# Antibody substitutions against a bacterial DNA-binding protein

The target was a small DNA-binding protein from Pseudomonadota. The site considered here comprised its N-terminal loop and a neighbouring, largely helical surface.

Target sequence: MTSNSEALTPEQVKQNLRAQGKTLKQVALENNLEPSDVYKVMNGSRKGLYGKGHEIAVLLGLKAKPETVS

Starting antibody Fv: VH: QVQLQQPGTDLVKPGASVKLSCKASGYDITFYYAHWVKQRPGQGLEWIGNIRIVIGYVNQNEKFKNKATLTVDKSSSTAYMHLSSLTSEDSAVYYCAISNDTELYWGQGTTLTVSS VL: DIVMTQSQKFMSTSVGDRVSVTCKASQNVGNYAAWYQQKPGQSPKALIYSASTRFSGVPDRFTGSGSGTDFTLTISDVQSEDLTEYFCEQDKKYPFTFGGGTKLEIK

This is the structural model for those sequences.
């Protein structure tokens, strides 16, 4: 049960939130995050060179490495 | 060291609902998954689903999608599983577990008995 | 769903022996396999993840091996406390699934 092979892509996160009737804005606000920072991580404009981008990616269920390393 | 607290037993009537709890007192479980596992006598282990604690994102076994609802209360470091429309087939031990890439900690389990 | 099959429900062994518990996945799971020990009336105990990596505090006598579809848990120098039940699991794909269990008994 320690596997992260089913980590989510940004598209999968969006689809799952829509299925729950939630928005990225709602999730950001629920977790005391600025929605703009969350949007930047989701669309890739935040490079993730610093801990905040990594923290947001972990928060959203995103992985730095997919099942097949590229 | 993570310690997970589950109630030892719960006795409920058929048709009722129950909310099972899994508490990690005084430990930050924000970046963990919380899993729920069912074990009926002689039938082994069945994965119900997990929740990405930080955002409440649920991955659930389709077999349980109309039976179990997974939630988390981050302020109390407590994971919950709500079981609805209980039948005798829901009588089992229910374990919670928390995991990251290299760690896995099990609760002691809650024995749920559904009896008239 | 990926089916994990432990073909032997019971295995007989003796203290001090070497025993191997096998597990077969219905499709390739790479190294995404785990092993658990469960004593009667207790929660499972995590032994192995990623097919061959021991969890912290697990004795060296427990060895995981295999990849793809065929996985093995080997217990060298079997102790009396090892005479209990073992489950494999795949954690490559949701839903995660467990083998049916193999109970080690005294010969």
């Amino acid at each position: 049960m320690t596997s992260n092979s089913e980590a989510l892509t940004p598209e999968q996160v969006k689809q799952n939130l829509r299925a729950q009737g939630k928005t990225l804005k709602q999730v950001a606000l629920e977790n005391n995050l600025e929605p703009s920072d969350v949007y930047k991580v989701m669309n890739g404009s935040r490079k993730g060179l610093y801990g905040k981008g990594h923290e947001i990616a972990v928060l959203l269920g995103l992985k730095a490495k997919p099942e097949t390393v590229s | 060291q993570v310690q997970l607290q589950q109630p030892g037993t719960d006795l409920v009537k058929p048709g009722a609902s129950v909310k099972l709890s899994c508490k990690a007192s005084g430990y930050d479980i924000t970046f963990y998954y919380a899993h729920w596992v069912k074990q009926r006598p002689g039938q082994g282990l069945e994965w119900i689903g997990n929740i990405r604690i930080v955002i409440g994102y649920v991955n659930q076994n389709e077999k349980f999608k109309n039976k179990a609802t997974l939630t988390v209360d981050k302020s109390s470091s407590t994971a919950y599983m709500h079981l609805s429309s209980l039948t005798s087939e829901d009588s089992a031990v229910y374990y919670c577990a928390i995991s990251n890439d290299t760690e896995l900690y099990w609760g002691q389990g809650t024995t749920l008995t559904v009896s008239s | 769903d990926i089916v994990m099959t432990q073909s032997q429900k019971f295995m007989s062994t003796s203290v001090g022996d070497r025993v191997s518990v096998t597990c077969k996945a219905s499709q390739n799971v790479g190294n995404y396999a785990a092993w658990y020990q469960q004593k009667p009336g207790q929660s499972p105990k995590a032994l192995i993840y990623s097919a061959s990596t021991r969890f912290s505090g697990v004795p060296d006598r427990f060895t995981g091996s295999g990849s793809g579809t065929d996985f093995t848990l080997t217990i060298s120098d079997v102790q009396s406390e090892d005479l209990t039940e073992y489950f494999c699991e795949q954690d490559k794909k949701y839903p995660f699934t467990f083998g049916g269990g193999t109970k080690l008994e005294i010969k």

Every structure and binding effect described here came from computation, and none was measured. Residues were numbered sequentially along each chain, without an antibody numbering scheme. Each round was compared with the parent sequence, meaning the best design up to that point.

## The light-chain loops and their heavy-chain neighbours

In round 1, light-chain Glu89→Lys was predicted to be damaging. The substitution reversed a charge at the base of CDR-L3. Neither antibody could be placed reliably on the target, so no particular contact explained the result.

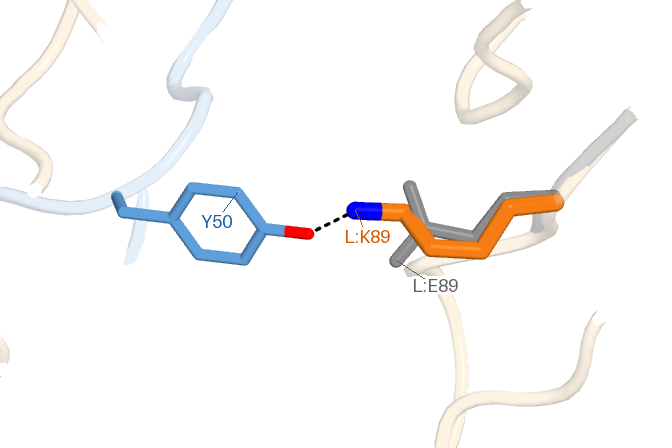
Light-chain Glu89→Lys with target Tyr50, showing the old side chain in gray, the new one in orange and the target in blue. Here and below, any dashes link polar atoms that lie close in one sampled model; the discussion ignores those that don't recur across predictions.

Round 2 combined heavy-chain Ser99→Lys + light-chain Tyr32→Phe + light-chain Lys92→Tyr + light-chain Lys93→Asp, and the predicted effect was damaging. The set added a positive charge to CDR-H3, removed a hydroxyl from CDR-L1 and made CDR-L3 more acidic. The binding mode remained undefined, and the individual effects could not be separated.

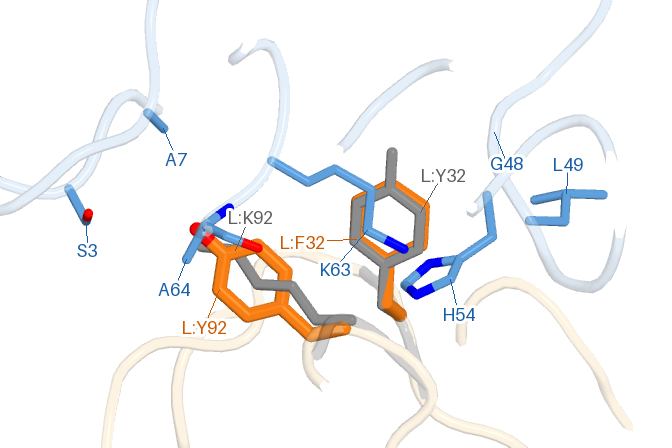
Light-chain Lys92→Tyr and Tyr32→Phe, with target residues including Ser3, Leu49, His54 and Lys63.

Heavy-chain His35→Arg, in round 3, was also predicted to be damaging. A long, charged side chain may have been hard to accommodate at this usually inward-facing CDR-H1 position, although no dependable complex was available to check that.

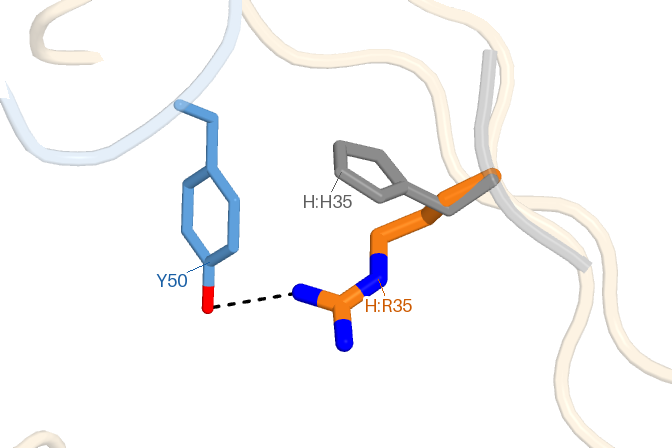
Heavy-chain His35→Arg, shown with target Tyr50.

Round 4 introduced heavy-chain Ile55→Gln + heavy-chain Glu103→His + light-chain Glu89→Val + light-chain Asp91→Tyr, together predicted to be damaging. CDR-H2 lost a hydrophobic side chain, and both CDR3 loops lost acidic groups. Where the antibody sat was still uncertain.

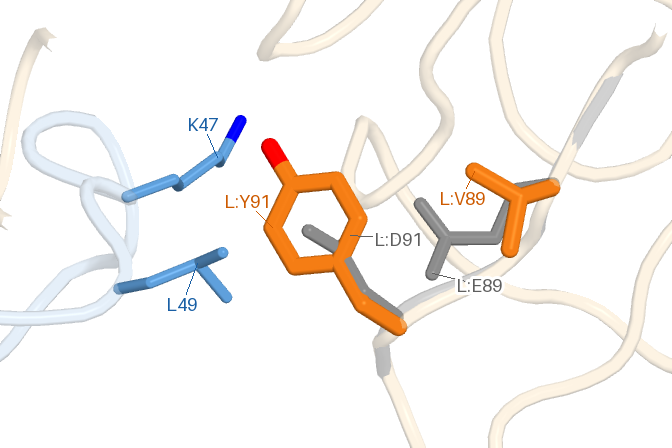
Light-chain Asp91→Tyr and Glu89→Val, with target Lys47 and Leu49.

For light-chain Phe96→Val in round 5, the computed effect was damaging. Shrinking this CDR-L3 residue might have left a gap where the variable domains met, but there were no trustworthy target contacts to interpret.

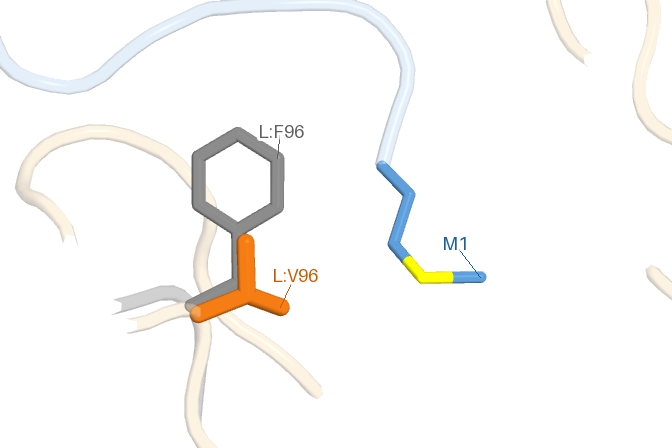
Light-chain Phe96→Val, shown with target Met1.

Round 6 tested heavy-chain His35→Thr + heavy-chain Tyr57→Arg + light-chain Tyr94→Trp + light-chain Phe96→Tyr and was predicted to be damaging. Removing rings from CDR-H1 and CDR-H2 while enlarging the CDR-L3 aromatics produced no settled binding mode. The starting design remained the parent sequence.

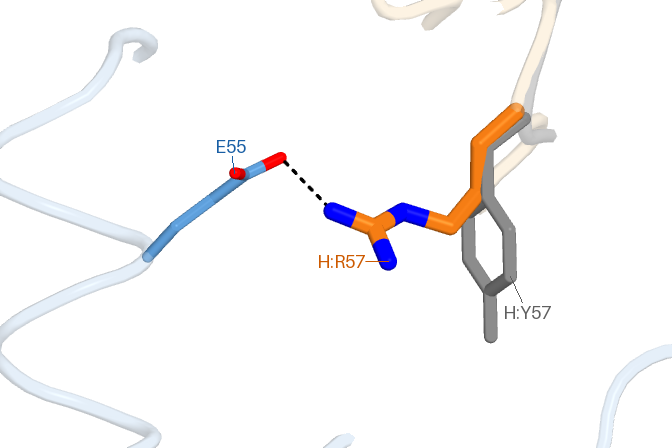
Heavy-chain Tyr57→Arg, shown with target Glu55.

## CDR-H2 and the surrounding loops

In round 7, heavy-chain Gly56→Glu was predicted to be advantageous. The antibody now took a defined position, with the new CDR-H2 carboxylate forming a salt bridge to target Lys22. Glycine had offered no side chain for such a pairing, so the charge pair plausibly helped to orient the complex. This variant became the parent sequence.

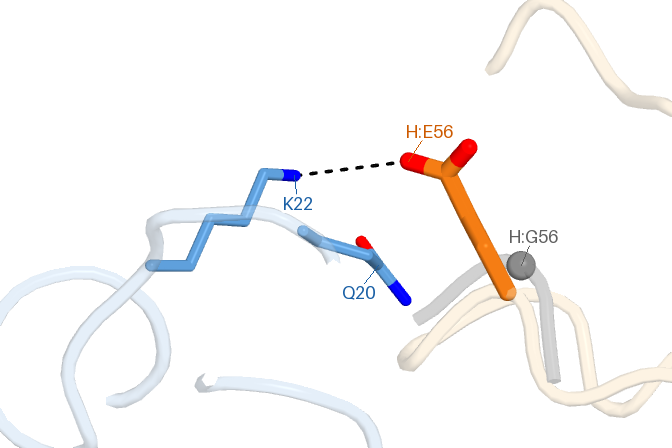
Heavy-chain Gly56→Glu, with target Gln20 and Lys22.

Round 8 brought heavy-chain Phe31→Tyr + heavy-chain Glu56→Gly + light-chain Tyr94→Leu + light-chain Phe96→Leu, a set predicted to be damaging. In the parent sequence, heavy-chain Phe31 had rested against target Leu59, while light-chain Tyr94 and Phe96 had met target Glu6 and Met1, respectively. The variant could no longer be placed with confidence. Removing the salt bridge to target Lys22 was a likely contributor, though the lost aromatic surfaces may also have mattered.

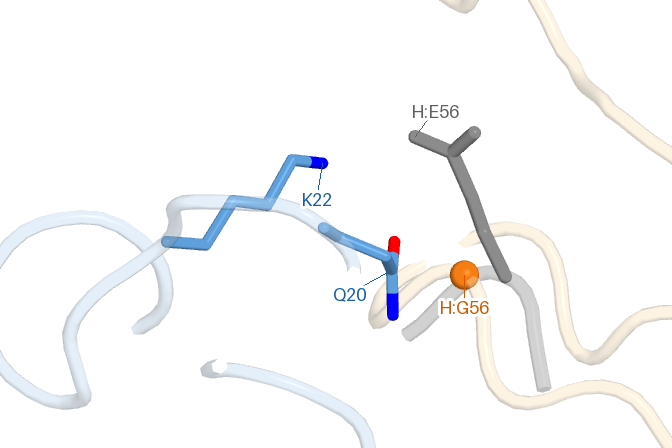
Heavy-chain Glu56→Gly, with target Gln20 and Lys22.

Heavy-chain Glu56→Asp + heavy-chain Asn100→Ser + light-chain Tyr32→Ala + light-chain Lys93→Arg made up round 9, with a damaging predicted effect. The binding mode again became uncertain. Aspartate kept the charge but may have been too short to reach target Lys22, and alanine removed a ring that had lain against target Ser3 and Ser5. The other replaced residues had only grazed the target.

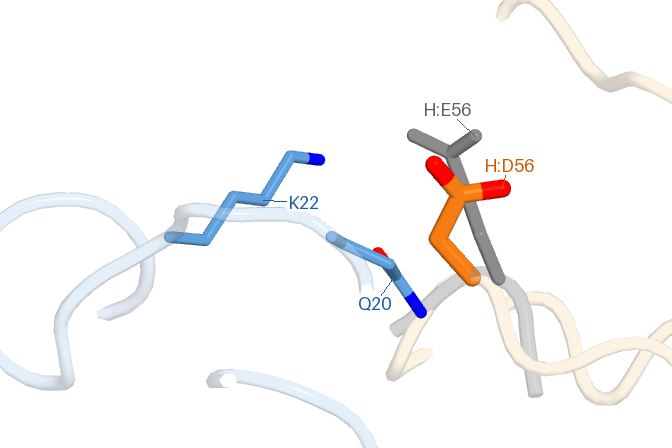
Heavy-chain Glu56→Asp, with target Gln20 and Lys22.

Round 10, heavy-chain Tyr57→Leu + heavy-chain Asp101→Ala + light-chain Asp91→Tyr + light-chain Tyr94→Phe, was predicted to be damaging. Light-chain Asp91 had hydrogen-bonded to the backbone of target Met1, Thr2 and Ser3, a role that a bulky tyrosine would probably fill poorly. Heavy-chain Tyr57 had leaned on target Leu8 and Asn16. The variant had no reliable placement, and no single substitution could be blamed. The round 7 design stayed the parent sequence.

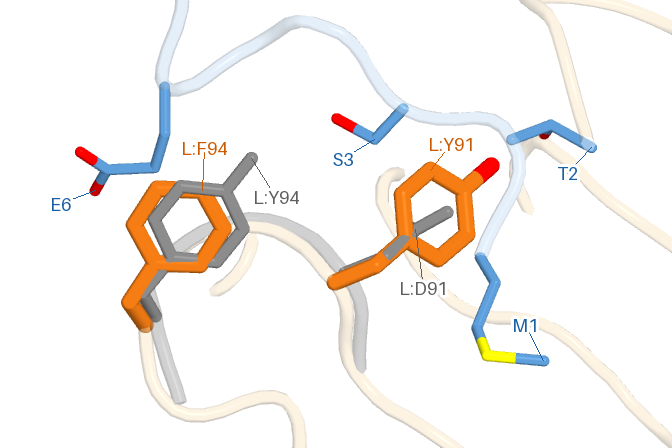
Light-chain Asp91→Tyr and Tyr94→Phe, with target Met1, Thr2, Ser3 and Glu6.

## CDR-H1 and CDR-H2 at the helical surface

In round 11, heavy-chain Tyr32→Arg was predicted to be advantageous and was carried forward. Neither side chain held a persistent target contact at this CDR-H1 position, so the benefit may have been indirect. Heavy-chain Val54 gained contact with target Asn31, heavy-chain Ile55 shifted from target Leu17 to Leu60, and the backbone of heavy-chain Glu56 gained a hydrogen bond to target Gln20. Meanwhile, the backbone of light-chain Asp91 lost its bond to target Ser5.

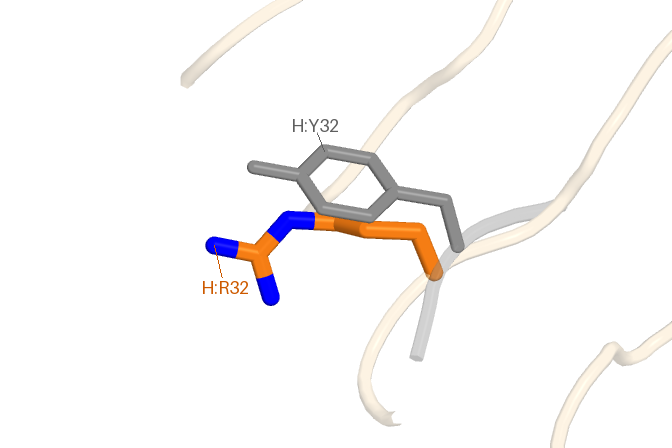
Heavy-chain Tyr32→Arg, with no target residue near enough to be drawn.

Round 12 applied heavy-chain Phe31→Val + Glu56→Arg + Tyr57→Glu + Asn100→His and was predicted to be severely damaging. No dependable complex remained. Arginine put a positive charge where glutamate had paired with target Lys22, and the new glutamate replaced the ring beside target Leu8 and Asn16. Repulsion and lost nonpolar contact were both plausible causes, particularly as heavy-chain Phe31 and Asn100 had made little contact in this parent sequence.

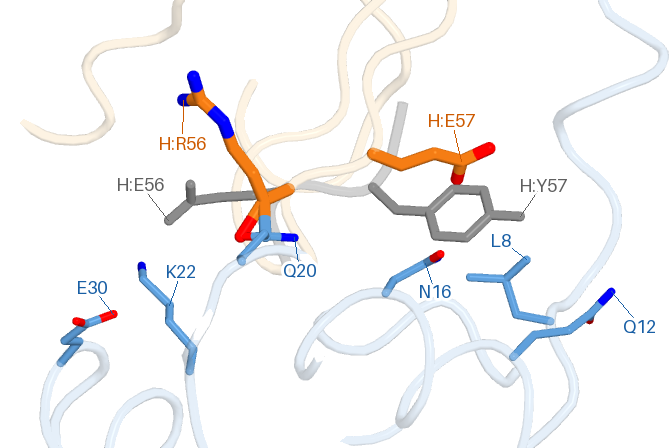
Heavy-chain Glu56→Arg and Tyr57→Glu, with target residues including Leu8, Asn16, Lys22 and Glu30.

Heavy-chain Glu56→Gln stood alone in round 13, and its predicted effect was damaging. Glutamate had bridged to target Lys22 and contacted Gln20, whereas the similarly sized, neutral glutamine only brushed these residues and Asn16. Neither relief from the nearby negative charge of target Glu30 nor a new hydrogen bond from heavy-chain Tyr33 to target Asn4 compensated. This suggested that the charge itself mattered, and glutamate was retained.

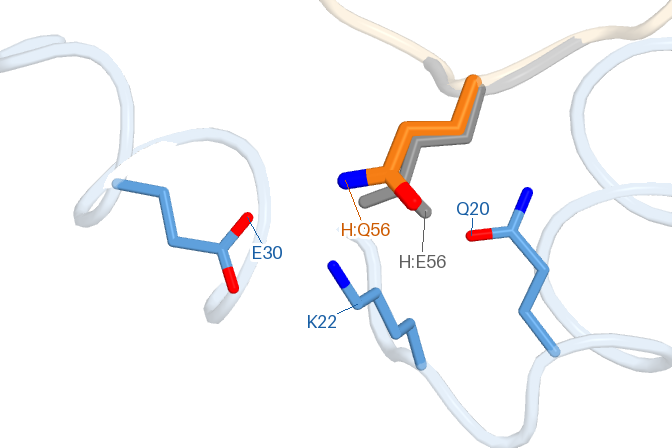
Heavy-chain Glu56→Gln, with target Gln20, Lys22 and Glu30.

## CDR-H3 and the cleft between the chains

Round 14 combined heavy-chain Tyr33→Gly + heavy-chain Ser99→Asn + heavy-chain Asp101→Thr + light-chain Phe96→Tyr and was predicted to be strongly advantageous. In the heavy chain, Gly33 gave up the tyrosine's contact with target Asn4, and Asn99 traded a hydrogen bond to the target Met1 backbone for contact with Thr2. Heavy-chain Thr101 hydrogen-bonded to target Glu55, which the earlier, loosely engaged aspartate might have repelled. Light-chain Tyr96 kept a ring against target Met1 and added a hydrogen bond to Ser3.

Elsewhere, heavy-chain Arg32 reached target Val58, and heavy-chain Ile55 regained target Leu17. Heavy-chain Arg52 moved its hydrogen bond from the backbone of target Val58 to that of Glu6, while heavy-chain Glu56 lost its contacts with target Gln20. All four substitutions entered the parent sequence, and the credit belonged to the set. Indeed, light-chain Phe96→Tyr had also been part of the unfavorable combination in round 6.

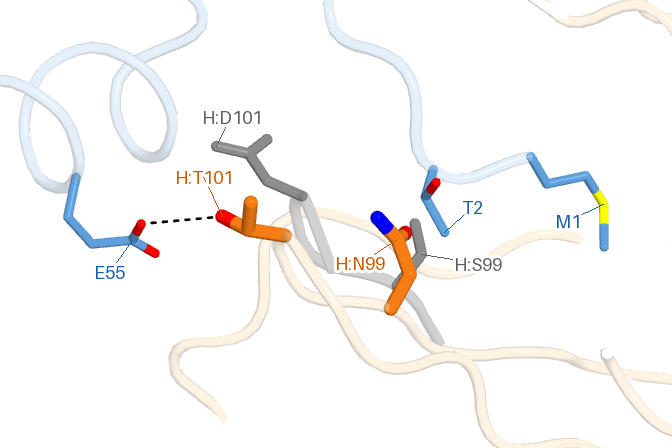
Heavy-chain Asp101→Thr and Ser99→Asn, with target Met1, Thr2 and Glu55.

In round 15, light-chain Tyr49→Ala was predicted to be advantageous and was kept. This framework position only skimmed target Thr2 before and after, so its contacts did not explain the gain. The smaller side chain may have given neighbouring residues more room.

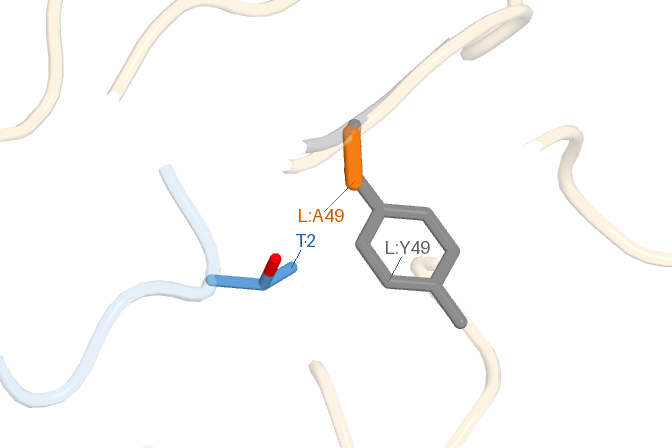
Light-chain Tyr49→Ala, shown with target Thr2.

## The whole interface

The round 15 design was the best overall, with a large predicted improvement over the start and a confidently modelled interface. It carried heavy-chain Tyr32→Arg + Tyr33→Gly + Gly56→Glu + Ser99→Asn + Asp101→Thr, together with light-chain Tyr49→Ala + Phe96→Tyr.

Final sequence: VH: QVQLQQPGTDLVKPGASVKLSCKASGYDITFRGAHWVKQRPGQGLEWIGNIRIVIEYVNQNEKFKNKATLTVDKSSSTAYMHLSSLTSEDSAVYYCAINNTTELYWGQGTTLTVSS VL: DIVMTQSQKFMSTSVGDRVSVTCKASQNVGNYAAWYQQKPGQSPKALIASASTRFSGVPDRFTGSGSGTDFTLTISDVQSEDLTEYFCEQDKKYPYTFGGGTKLEIK

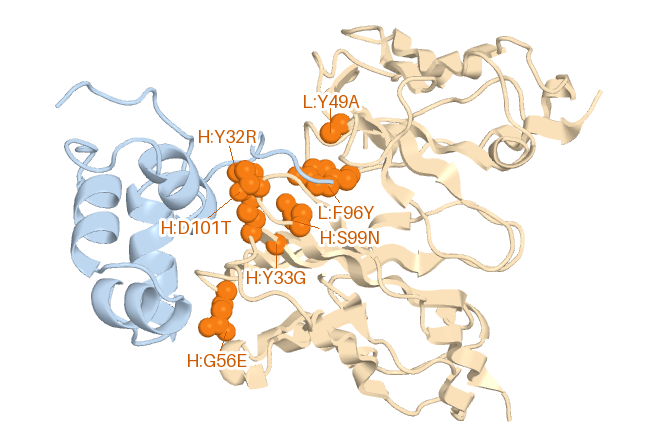
The final complex, with the target in pale blue, the antibody in pale orange and the side chains that differ from the start as orange spheres.

The predictions favored a binder that held the target's N-terminus between its variable domains. Target Met1 sat in a largely hydrophobic pocket lined by heavy-chain Val37, Trp47 and Trp106 and light-chain Tyr96 and Phe98. Its backbone was met by polar side chains: heavy-chain His35 and light-chain Tyr36, Glu89 and Asp91. Aromatic light-chain Tyr32 and Tyr94 supported the stretch that followed.

On the helices, the predictions favored nonpolar surface at heavy-chain Val54, Ile55 and Tyr57, facing target Val13, Leu17, Leu59, Leu60 and nearby Leu8. Target Glu55 was paired with a positive charge and a neutral hydroxyl, from heavy-chain Arg32 and Thr101. The best-supported preference was for glutamate at heavy-chain position 56, opposite target Lys22, and a small residue was also preferred to tyrosine at light-chain position 49.

The main thing to avoid was replacing that glutamate. Tyrosine at light-chain position 91 and loss of the ring at heavy-chain position 57 also appeared unfavorable in the predictions, though both were tested only alongside other substitutions.